Design review of a nanobody against a bacterial acyltransferase

The target, a bacterial acyltransferase or possibly one domain of it: MNSVTIESDILLAVFVHITDHSHEYRKVGLPIRIQSVFSKGPVVIKKGAWLAFGCHVLSGVTVGEYSVVAANSVVTKDVPPYSVVAGNPAHIVSAYDFEEKCWKRVEKSAKG

The starting nanobody, numbered sequentially rather than by an antibody scheme: EVQLVESGGGLVQAGGSLRLSCVASGISIGSKYMAWYRQPPGNERDWVATIWGSSILYADSVKGRFTVSRDNAKNTLYLQMNSLEPEDTATYYCWDAIDNIWGQGTLVTVSS

Predicted complex (target, then binder):
């Protein structure tokens, strides 16, 4: 395992899973259980974050301050602060607009 | 290959200004959800600002002093930093939150 850092004022609901490592599986012809364990880096949960029921946070992820990981989400990439992510894999669904002082929806990528 | 490359960092005295650039290659920044982060020496990454479409969000600590913009013709994201303070000293990173691509960072040092 690498490390898991949890800052202050975090709300962790039940069945939250935080893992700083994973199992290698990509060598075809070898049982997965004998393939190596790897990590994409430490996990950091910044102050004020809320990790809701049943969500999972994978290695190398920083969960930003005052962010929300929605229930049953699987977080595979960083979560910006003051944002809500949801899904499997999780994606940004809303973020706080400091100018308008309200939450606004974040559009998915417009790939060409 | 997808890359984000930051530049424009350096040493500046308190009260001064710098403009950081983040040039993207391999992807179009278009209206993507993009962010600026900074990592002060010895500390975790802190969110600075986010831009997506026409929506821009700033951390309270930089609001009114920093301005994010983008130039799609140059595929470049900018961070204009004014009224710099010693606590702004950090390595600044741009981030494509949709594809989870980070730049290498550019160091900004603000002396008193």
């Amino acid at each position: 395992m690498n490390s898991v850092t949890i800052e202050s004022d975090i709300l962790l609901a039940v069945f939250v899973h935080i893992t700083d490592h994973s199992h290698e599986y990509r060598k075809v012809g070898l049982p997965i259980r004998i393939q190596s364990v790897f990590s994409k880096g430490p996990v950091v949960i910044k102050k004020g974050a809320w990790l809701a029921f049943g969500c999972h946070v994978l290695s190398g992820v920083t969960v930003g301050e005052y962010s929300v990981v929605a229930a049953n989400s699987v977080v595979t990439k960083d979560v910006p602060p003051y944002s809500v992510v949801a899904g499997n894999p999780a994606h940004i669904v809303s973020a706080y607009d400091f100018e308008e002082k309200c939450w606004k929806r974040v559009e998915k990528s417009a790939k060409g | 290959e997808v890359q984000l490359v930051e530049s424009g960092g350096g040493l500046v005295q308190a009260g001064g200004s710098l403009r950081l650039s983040c040039v993207a290659s391999g992807i179009s920044i278009g209206s993507k959800y993009m962010a600026w982060y900074r990592q002060p020496p010895g500390n975790e990454r802190d969110w600075v600002a986010t831009i997506w479409g026409s929506s821009i969000l700033y951390a309270d600590s930089v609001k009114g002093r920093f301005t994010v913009s983008r130039d799609n013709a140059k595929n470049t994201l900018y961070l204009q930093m004014n009224s710099l303070e010693p606590e702004d000293t950090a390595t600044y990173y741009c981030w494509d939150a949709i594809d989870n691509i980070w730049g290498q960072g550019t160091l900004v040092t603000v002396s008193s």

All structures and effects on binding came from computational prediction rather than measurement. The site combined nonpolar target residues, including Pro80, Ile92, Ala95 and Val106, with charged ones such as Lys77, Asp78 and Lys104. The binder covered the nonpolar patch with Tyr33 from CDR1, Trp52 from CDR2 and Trp95 from CDR3, while its framework contributed Trp47 against target Pro81.

Trial 1 changed tryptophan 52 to glutamate, and the binder was predicted to hold the target less firmly. The CDR2 ring had rested on target Ala95 and Val106, and the variant could not be placed reliably. A carboxylate probably made a poor cover for those nonpolar side chains.

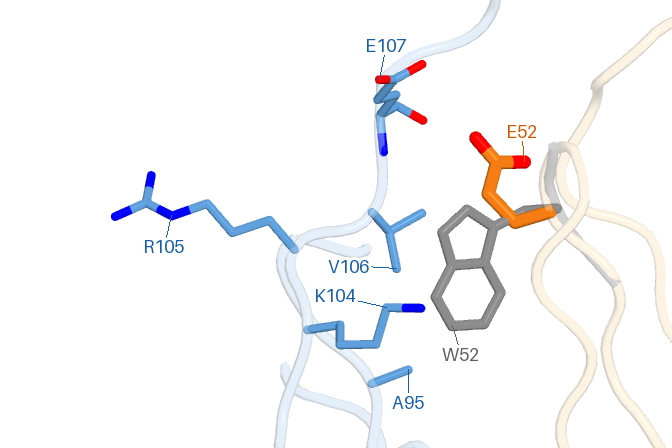
Tryptophan 52 (old side chain, gray) to glutamate (new, orange), overlaid on the earlier pose, with target Ala95 and Val106 (blue). Dashes in these pictures mark polar contacts in a single prediction; only those that persist from model to model count as bonds in the text.

In trial 2, with isoleucine 98 changed to tyrosine, modelled binding appeared diminished. This CDR3 residue had only grazed target Lys77 and Ser109. No dependable pose emerged, so crowding by the larger ring remained a guess.

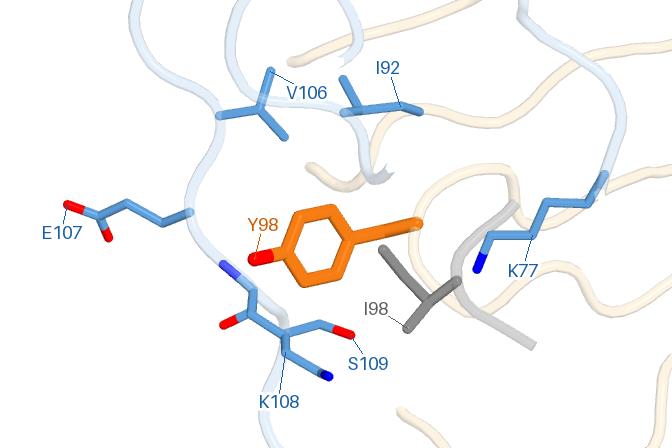
Isoleucine 98 to tyrosine, with target Lys77, Val106 and Ser109.

Trial 3 combined lysine 32 to arginine, tyrosine 33 to arginine, leucine 57 to aspartate and tyrosine 58 to tryptophan: predicted binding fell against the baseline, still the starting design. Binder Tyr33 had covered target Pro80, Ile92 and Val106, and binder Leu57 had met target Phe98. Putting charges at both nonpolar contacts may have left the pose uncertain, though no substitution was isolated.

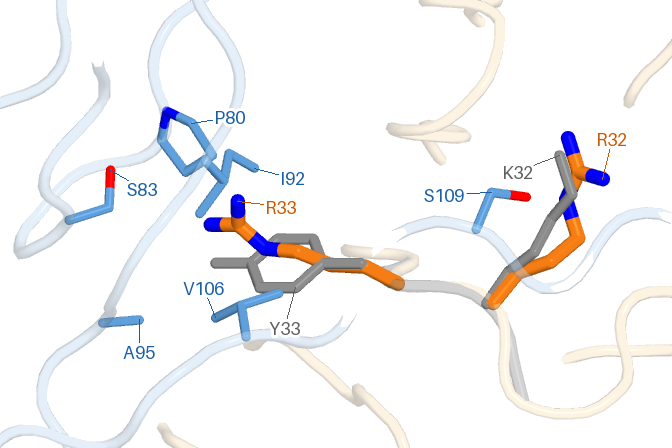
Tyrosine 33 and lysine 32 to arginine, overlaid on the earlier pose, with target Pro80, Ile92 and Ser109.

Applied to the baseline in trial 4, tyrosine 33 to valine disfavored predicted binding. The variant had no clear placement. Valine kept the nonpolar character but presumably lacked the ring's reach across target Pro80, Ile92 and Val106 in this background.

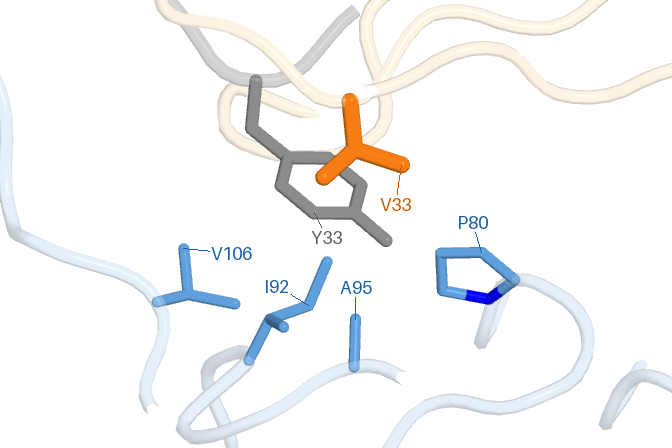
Tyrosine 33 to valine, with target Pro80, Ile92 and Val106.

With isoleucine 56 changed to glutamine in trial 5, the binder was expected to grip less firmly. This CDR2 residue had made no steady contact and the variant's pose was uncertain, so the contacts did not explain the loss.

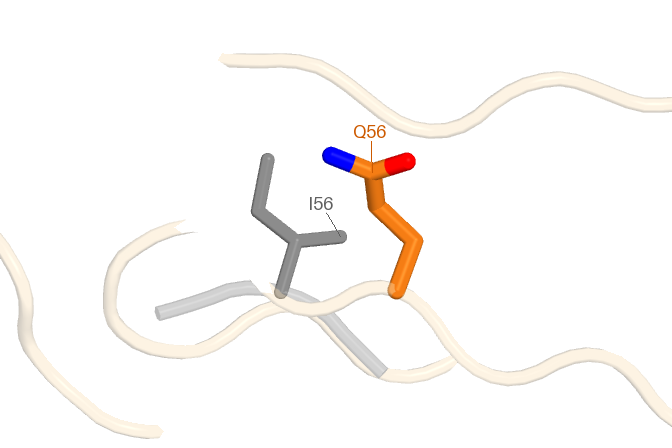
Isoleucine 56 to glutamine, with no target residue near enough to draw.

In trial 6, with alanine 97 changed to valine, modelled binding appeared greatly enhanced. In CDR3, Ala97 had made a backbone hydrogen bond to target Lys77, whereas Val97 sat against target Pro80 and Ile92. Its branched side chain probably filled space over the nonpolar patch. Binder Ile98 also gained packing on target Val106 and Lys108, and framework Glu44 on target Pro42. This design became the baseline.

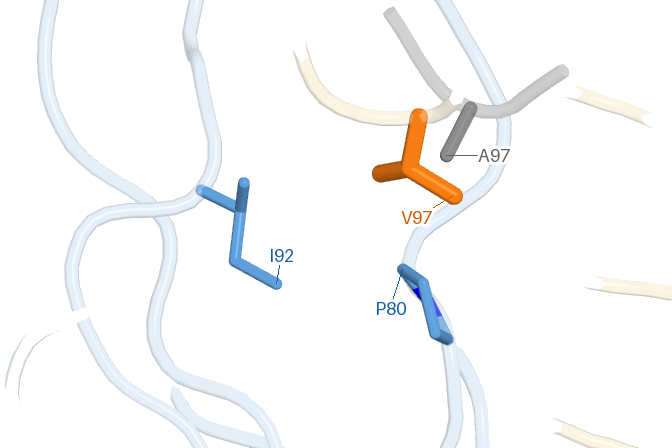
Alanine 97 to valine, with target Pro80 and Ile92.

Trial 7 combined lysine 32 to aspartate, serine 54 to threonine, aspartate 99 to glutamine and asparagine 100 to isoleucine: predicted binding dropped far below the baseline. Binder Lys32 had hydrogen-bonded to target Ser109, and binder Asn100 had lain against target Lys77. Disturbing these polar pairings may have mattered, but the variant gave no trustworthy pose to check.

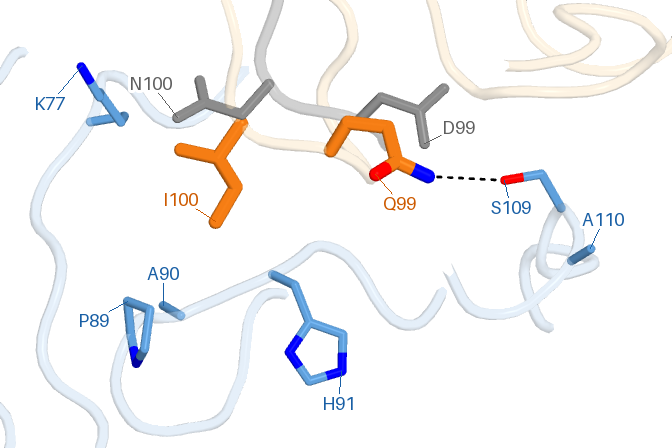
Asparagine 100 to isoleucine and aspartate 99 to glutamine, with target Lys77 and Ser109.

Applied in trial 8, tyrosine 33 to aspartate strongly disfavored predicted binding. The ring had spanned target Pro80, Ile92, Ala95 and Val106, and no convincing complex formed without it. A short, charged side chain would probably shed water there and gain little in return.

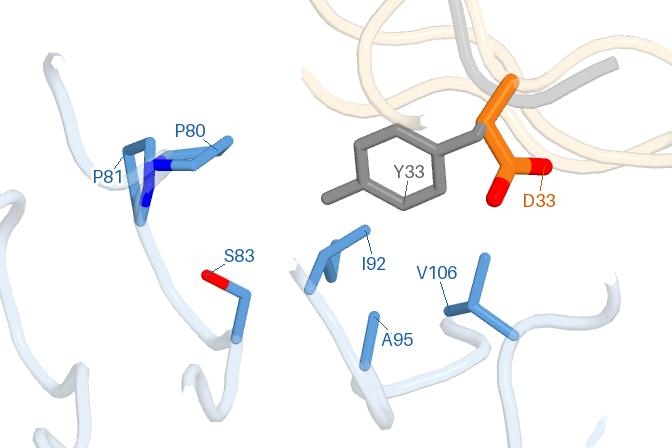
Tyrosine 33 to aspartate, overlaid on the earlier pose, with target Pro80, Ile92 and Val106.

Trial 9 changed serine 28 to aspartate, serine 31 to threonine, valine 97 to alanine and isoleucine 98 to threonine, and the binder was predicted to hold far less firmly. Its placement became unreliable. Neither CDR1 serine had made steady contact, so the likelier cause lay in CDR3, where Val97 had met target Pro80 and Ile92, and Ile98 had met target Val106 and Lys108.

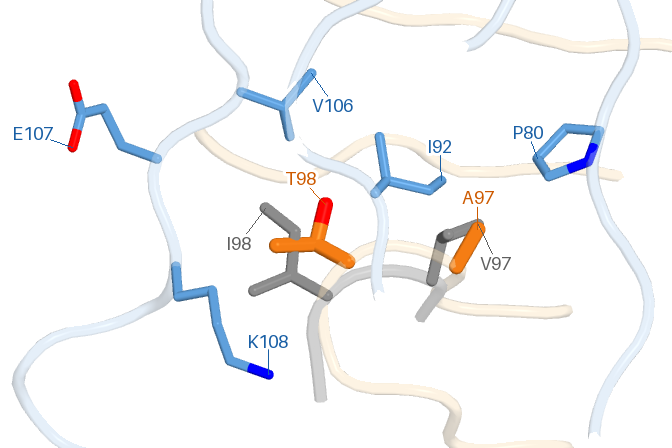
Isoleucine 98 to threonine and valine 97 to alanine, with target Pro80, Ile92 and Lys108.

In trial 10, in the presence of serine 54 to tyrosine, serine 55 to aspartate, leucine 57 to lysine and isoleucine 98 to tyrosine, modelled binding appeared greatly diminished. Binder Ser55 had touched target Asp97, which an aspartate might repel, and binder Leu57 had rested on target Tyr82 and Phe98. With the pose unresolved, no single substitution could be blamed, although Tyr98 had already fared poorly alone.

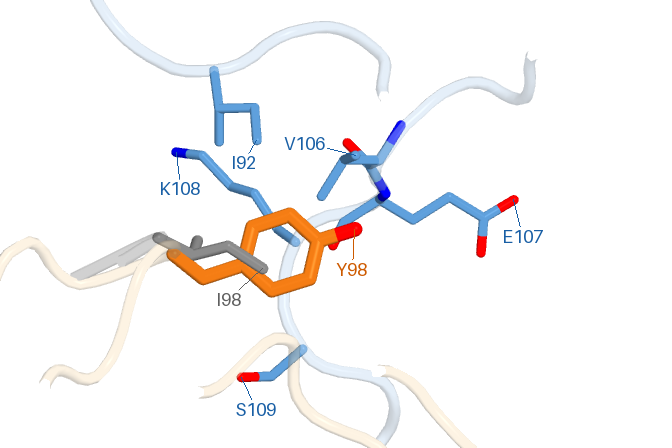
Isoleucine 98 to tyrosine, overlaid on the earlier pose, with target Val106 and Lys108.

Trial 11 changed tryptophan 52 to tyrosine: predicted binding went down against the baseline. The tryptophan had lain across target Ala95, Asp97, Lys104, Arg105 and Val106. Tyrosine kept the Val106 contact and hydrogen-bonded to the backbone of target Arg105 and Glu107, which apparently did not repay the lost packing.

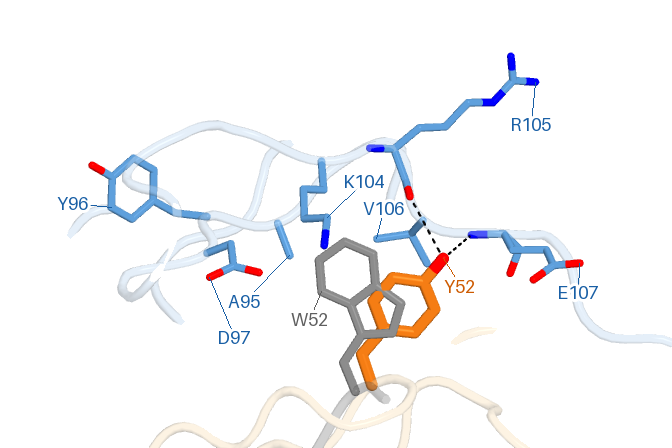
Tryptophan 52 to tyrosine, with target Ala95, Arg105, Val106 and Glu107.

Applied in trial 12, now alongside Val97, tyrosine 33 to valine strongly disfavored predicted binding. Again no reliable pose was found. Binder Val97 shared target Pro80 and Ile92 with the tyrosine, but seemingly could not stand in for its ring.

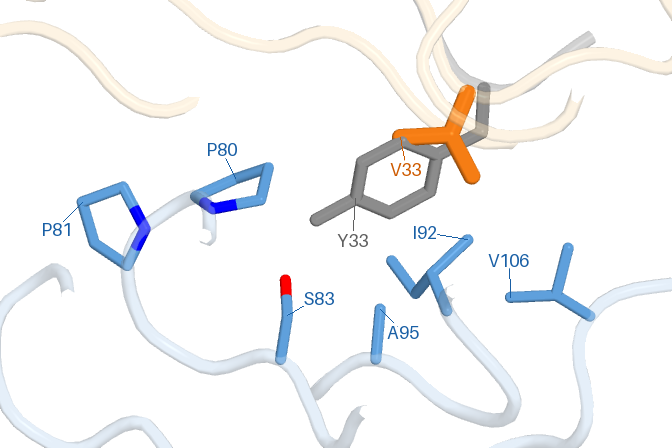
Tyrosine 33 to valine, with target Pro80, Ile92, Ala95 and Val106.

With asparagine 100 changed to aspartate in trial 13, the binder was predicted to hold more firmly. Both versions of this CDR3 residue lay against target Lys77, so the gain plausibly came from adding a complementary charge with little change in shape. Binder Ser54 also settled against target Glu99. Asp100 joined Val97 in the baseline.

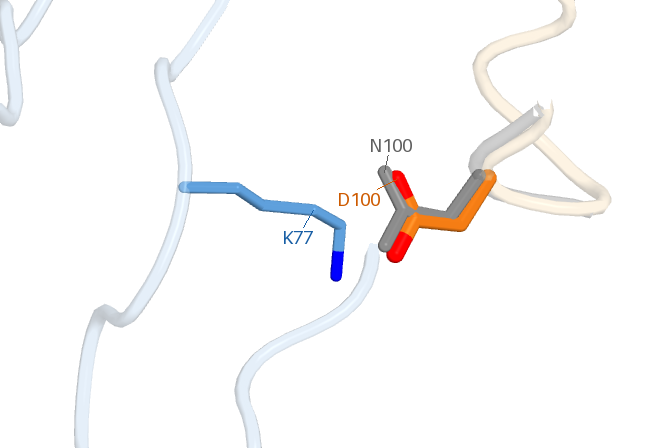
Asparagine 100 to aspartate, with target Lys77.

In trial 14, with serine 55 changed to isoleucine, modelled binding appeared diminished. Isoleucine still touched target Asp97 but had no hydroxyl to keep the hydrogen bond to the backbone of target Phe98. Binder Trp52 also lost its packing on target Asp97, as did binder Ser54 on target Glu99, suggesting that the small serine had helped seat CDR2.

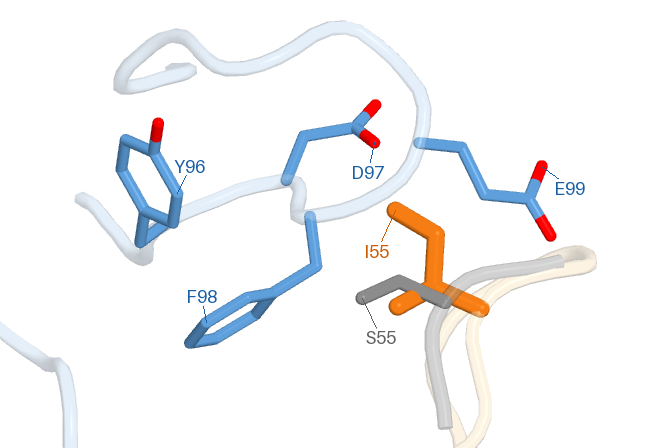
Serine 55 to isoleucine, with target Asp97, Phe98 and Glu99.

Trial 15 combined serine 54 to arginine, isoleucine 56 to threonine, valine 97 to alanine and isoleucine 98 to valine: predicted binding fell against the baseline. Binder Ala97 scarcely reached target Pro80 and Ile92, and CDR2 loosened from target Asp97 and Glu99. These losses apparently outweighed new hydrogen bonds from binder Lys32 and Asp99 to target Ser109.

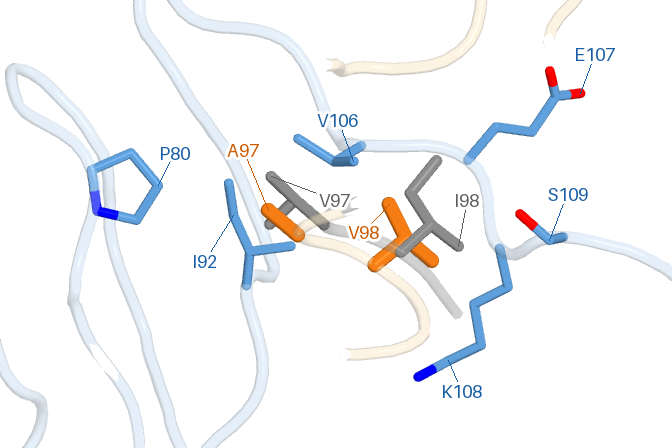
Isoleucine 98 to valine and valine 97 to alanine, with target Pro80, Ile92, Lys108 and Ser109.

Applied together in trial 16, lysine 32 to leucine, tyrosine 33 to valine, tryptophan 52 to phenylalanine and isoleucine 98 to valine were about neutral for predicted binding. Binder Val33 retained target Ile92 and Val106, Phe52 kept most of the tryptophan's partners, and Val98 kept target Lys108. Target Ser109 gained packing from binder Leu32 and a hydrogen bond from binder Asp99, perhaps offsetting the smaller side chains. Val33 was thus tolerated in this setting, but the baseline stayed unchanged.

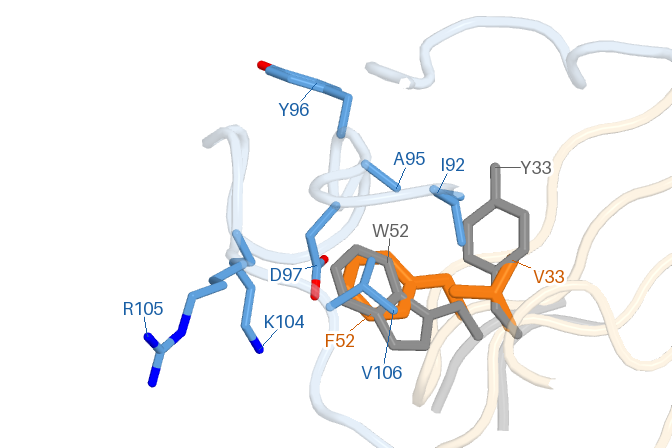
Tryptophan 52 to phenylalanine and tyrosine 33 to valine, with target Ile92, Ala95 and Val106.

Trial 17 changed isoleucine 27 to valine, serine 28 to aspartate, lysine 32 to threonine and isoleucine 98 to valine, and the binder was predicted to hold more firmly. In CDR1, Asp28 and the unchanged Ser31 both met target Ala110 and hydrogen-bonded to its backbone, while Val27 and Thr32 only brushed the target. In CDR3, Val98 kept target Lys108 but left Val106, and Asp99 bonded to target Ser109. Asp28 bonded through its own backbone, so loop shape may have mattered more than charge. The substitutions were carried forward together, with none separately credited.

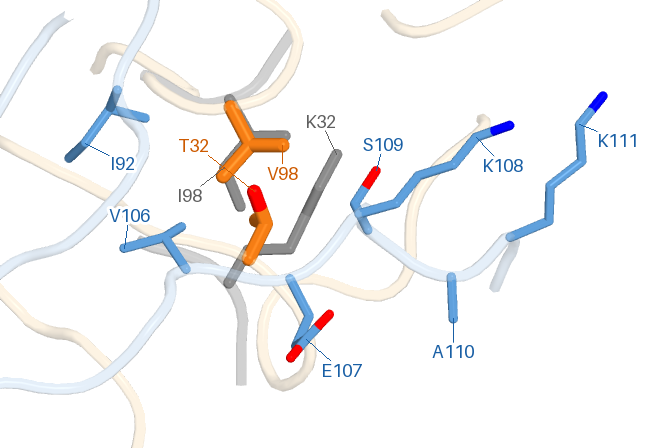
Isoleucine 98 to valine and lysine 32 to threonine, with target Lys108, Ser109 and Ala110.

The best design came from trial 17, carried Val27, Asp28, Thr32, Val97, Val98 and Asp100, and had a confidently modelled interface with far better predicted binding than the start: EVQLVESGGGLVQAGGSLRLSCVASGVDIGSTYMAWYRQPPGNERDWVATIWGSSILYADSVKGRFTVSRDNAKNTLYLQMNSLEPEDTATYYCWDVVDDIWGQGTLVTVSS

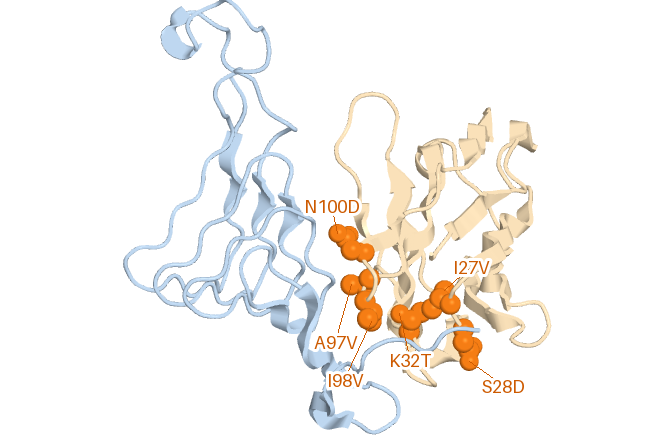
The final complex, with the target pale blue, the binder pale orange and side chains changed from the start as orange spheres.

Overall, the predictions favored nonpolar cover for target Pro80, Ile92, Ala95 and Val106, supplied by a branched valine at binder position 97 and broad rings at Tyr33 and Trp52. Around that core they favored a small hydrogen-bonding serine at binder position 55 and an aspartate at 100, which formed a salt bridge with target Lys77 in the final model. Hydrogen bonds from CDR1 and CDR3 to target Ala110 and Ser109 accompanied a further gain, and binder Leu57 stayed against target Tyr82 and Phe98, though neither feature was tested alone. On the binder, the predictions argued against charge at 33 or 52, shrinking either ring on its own, alanine at 97, isoleucine at 55, glutamine at 56 and tyrosine at 98.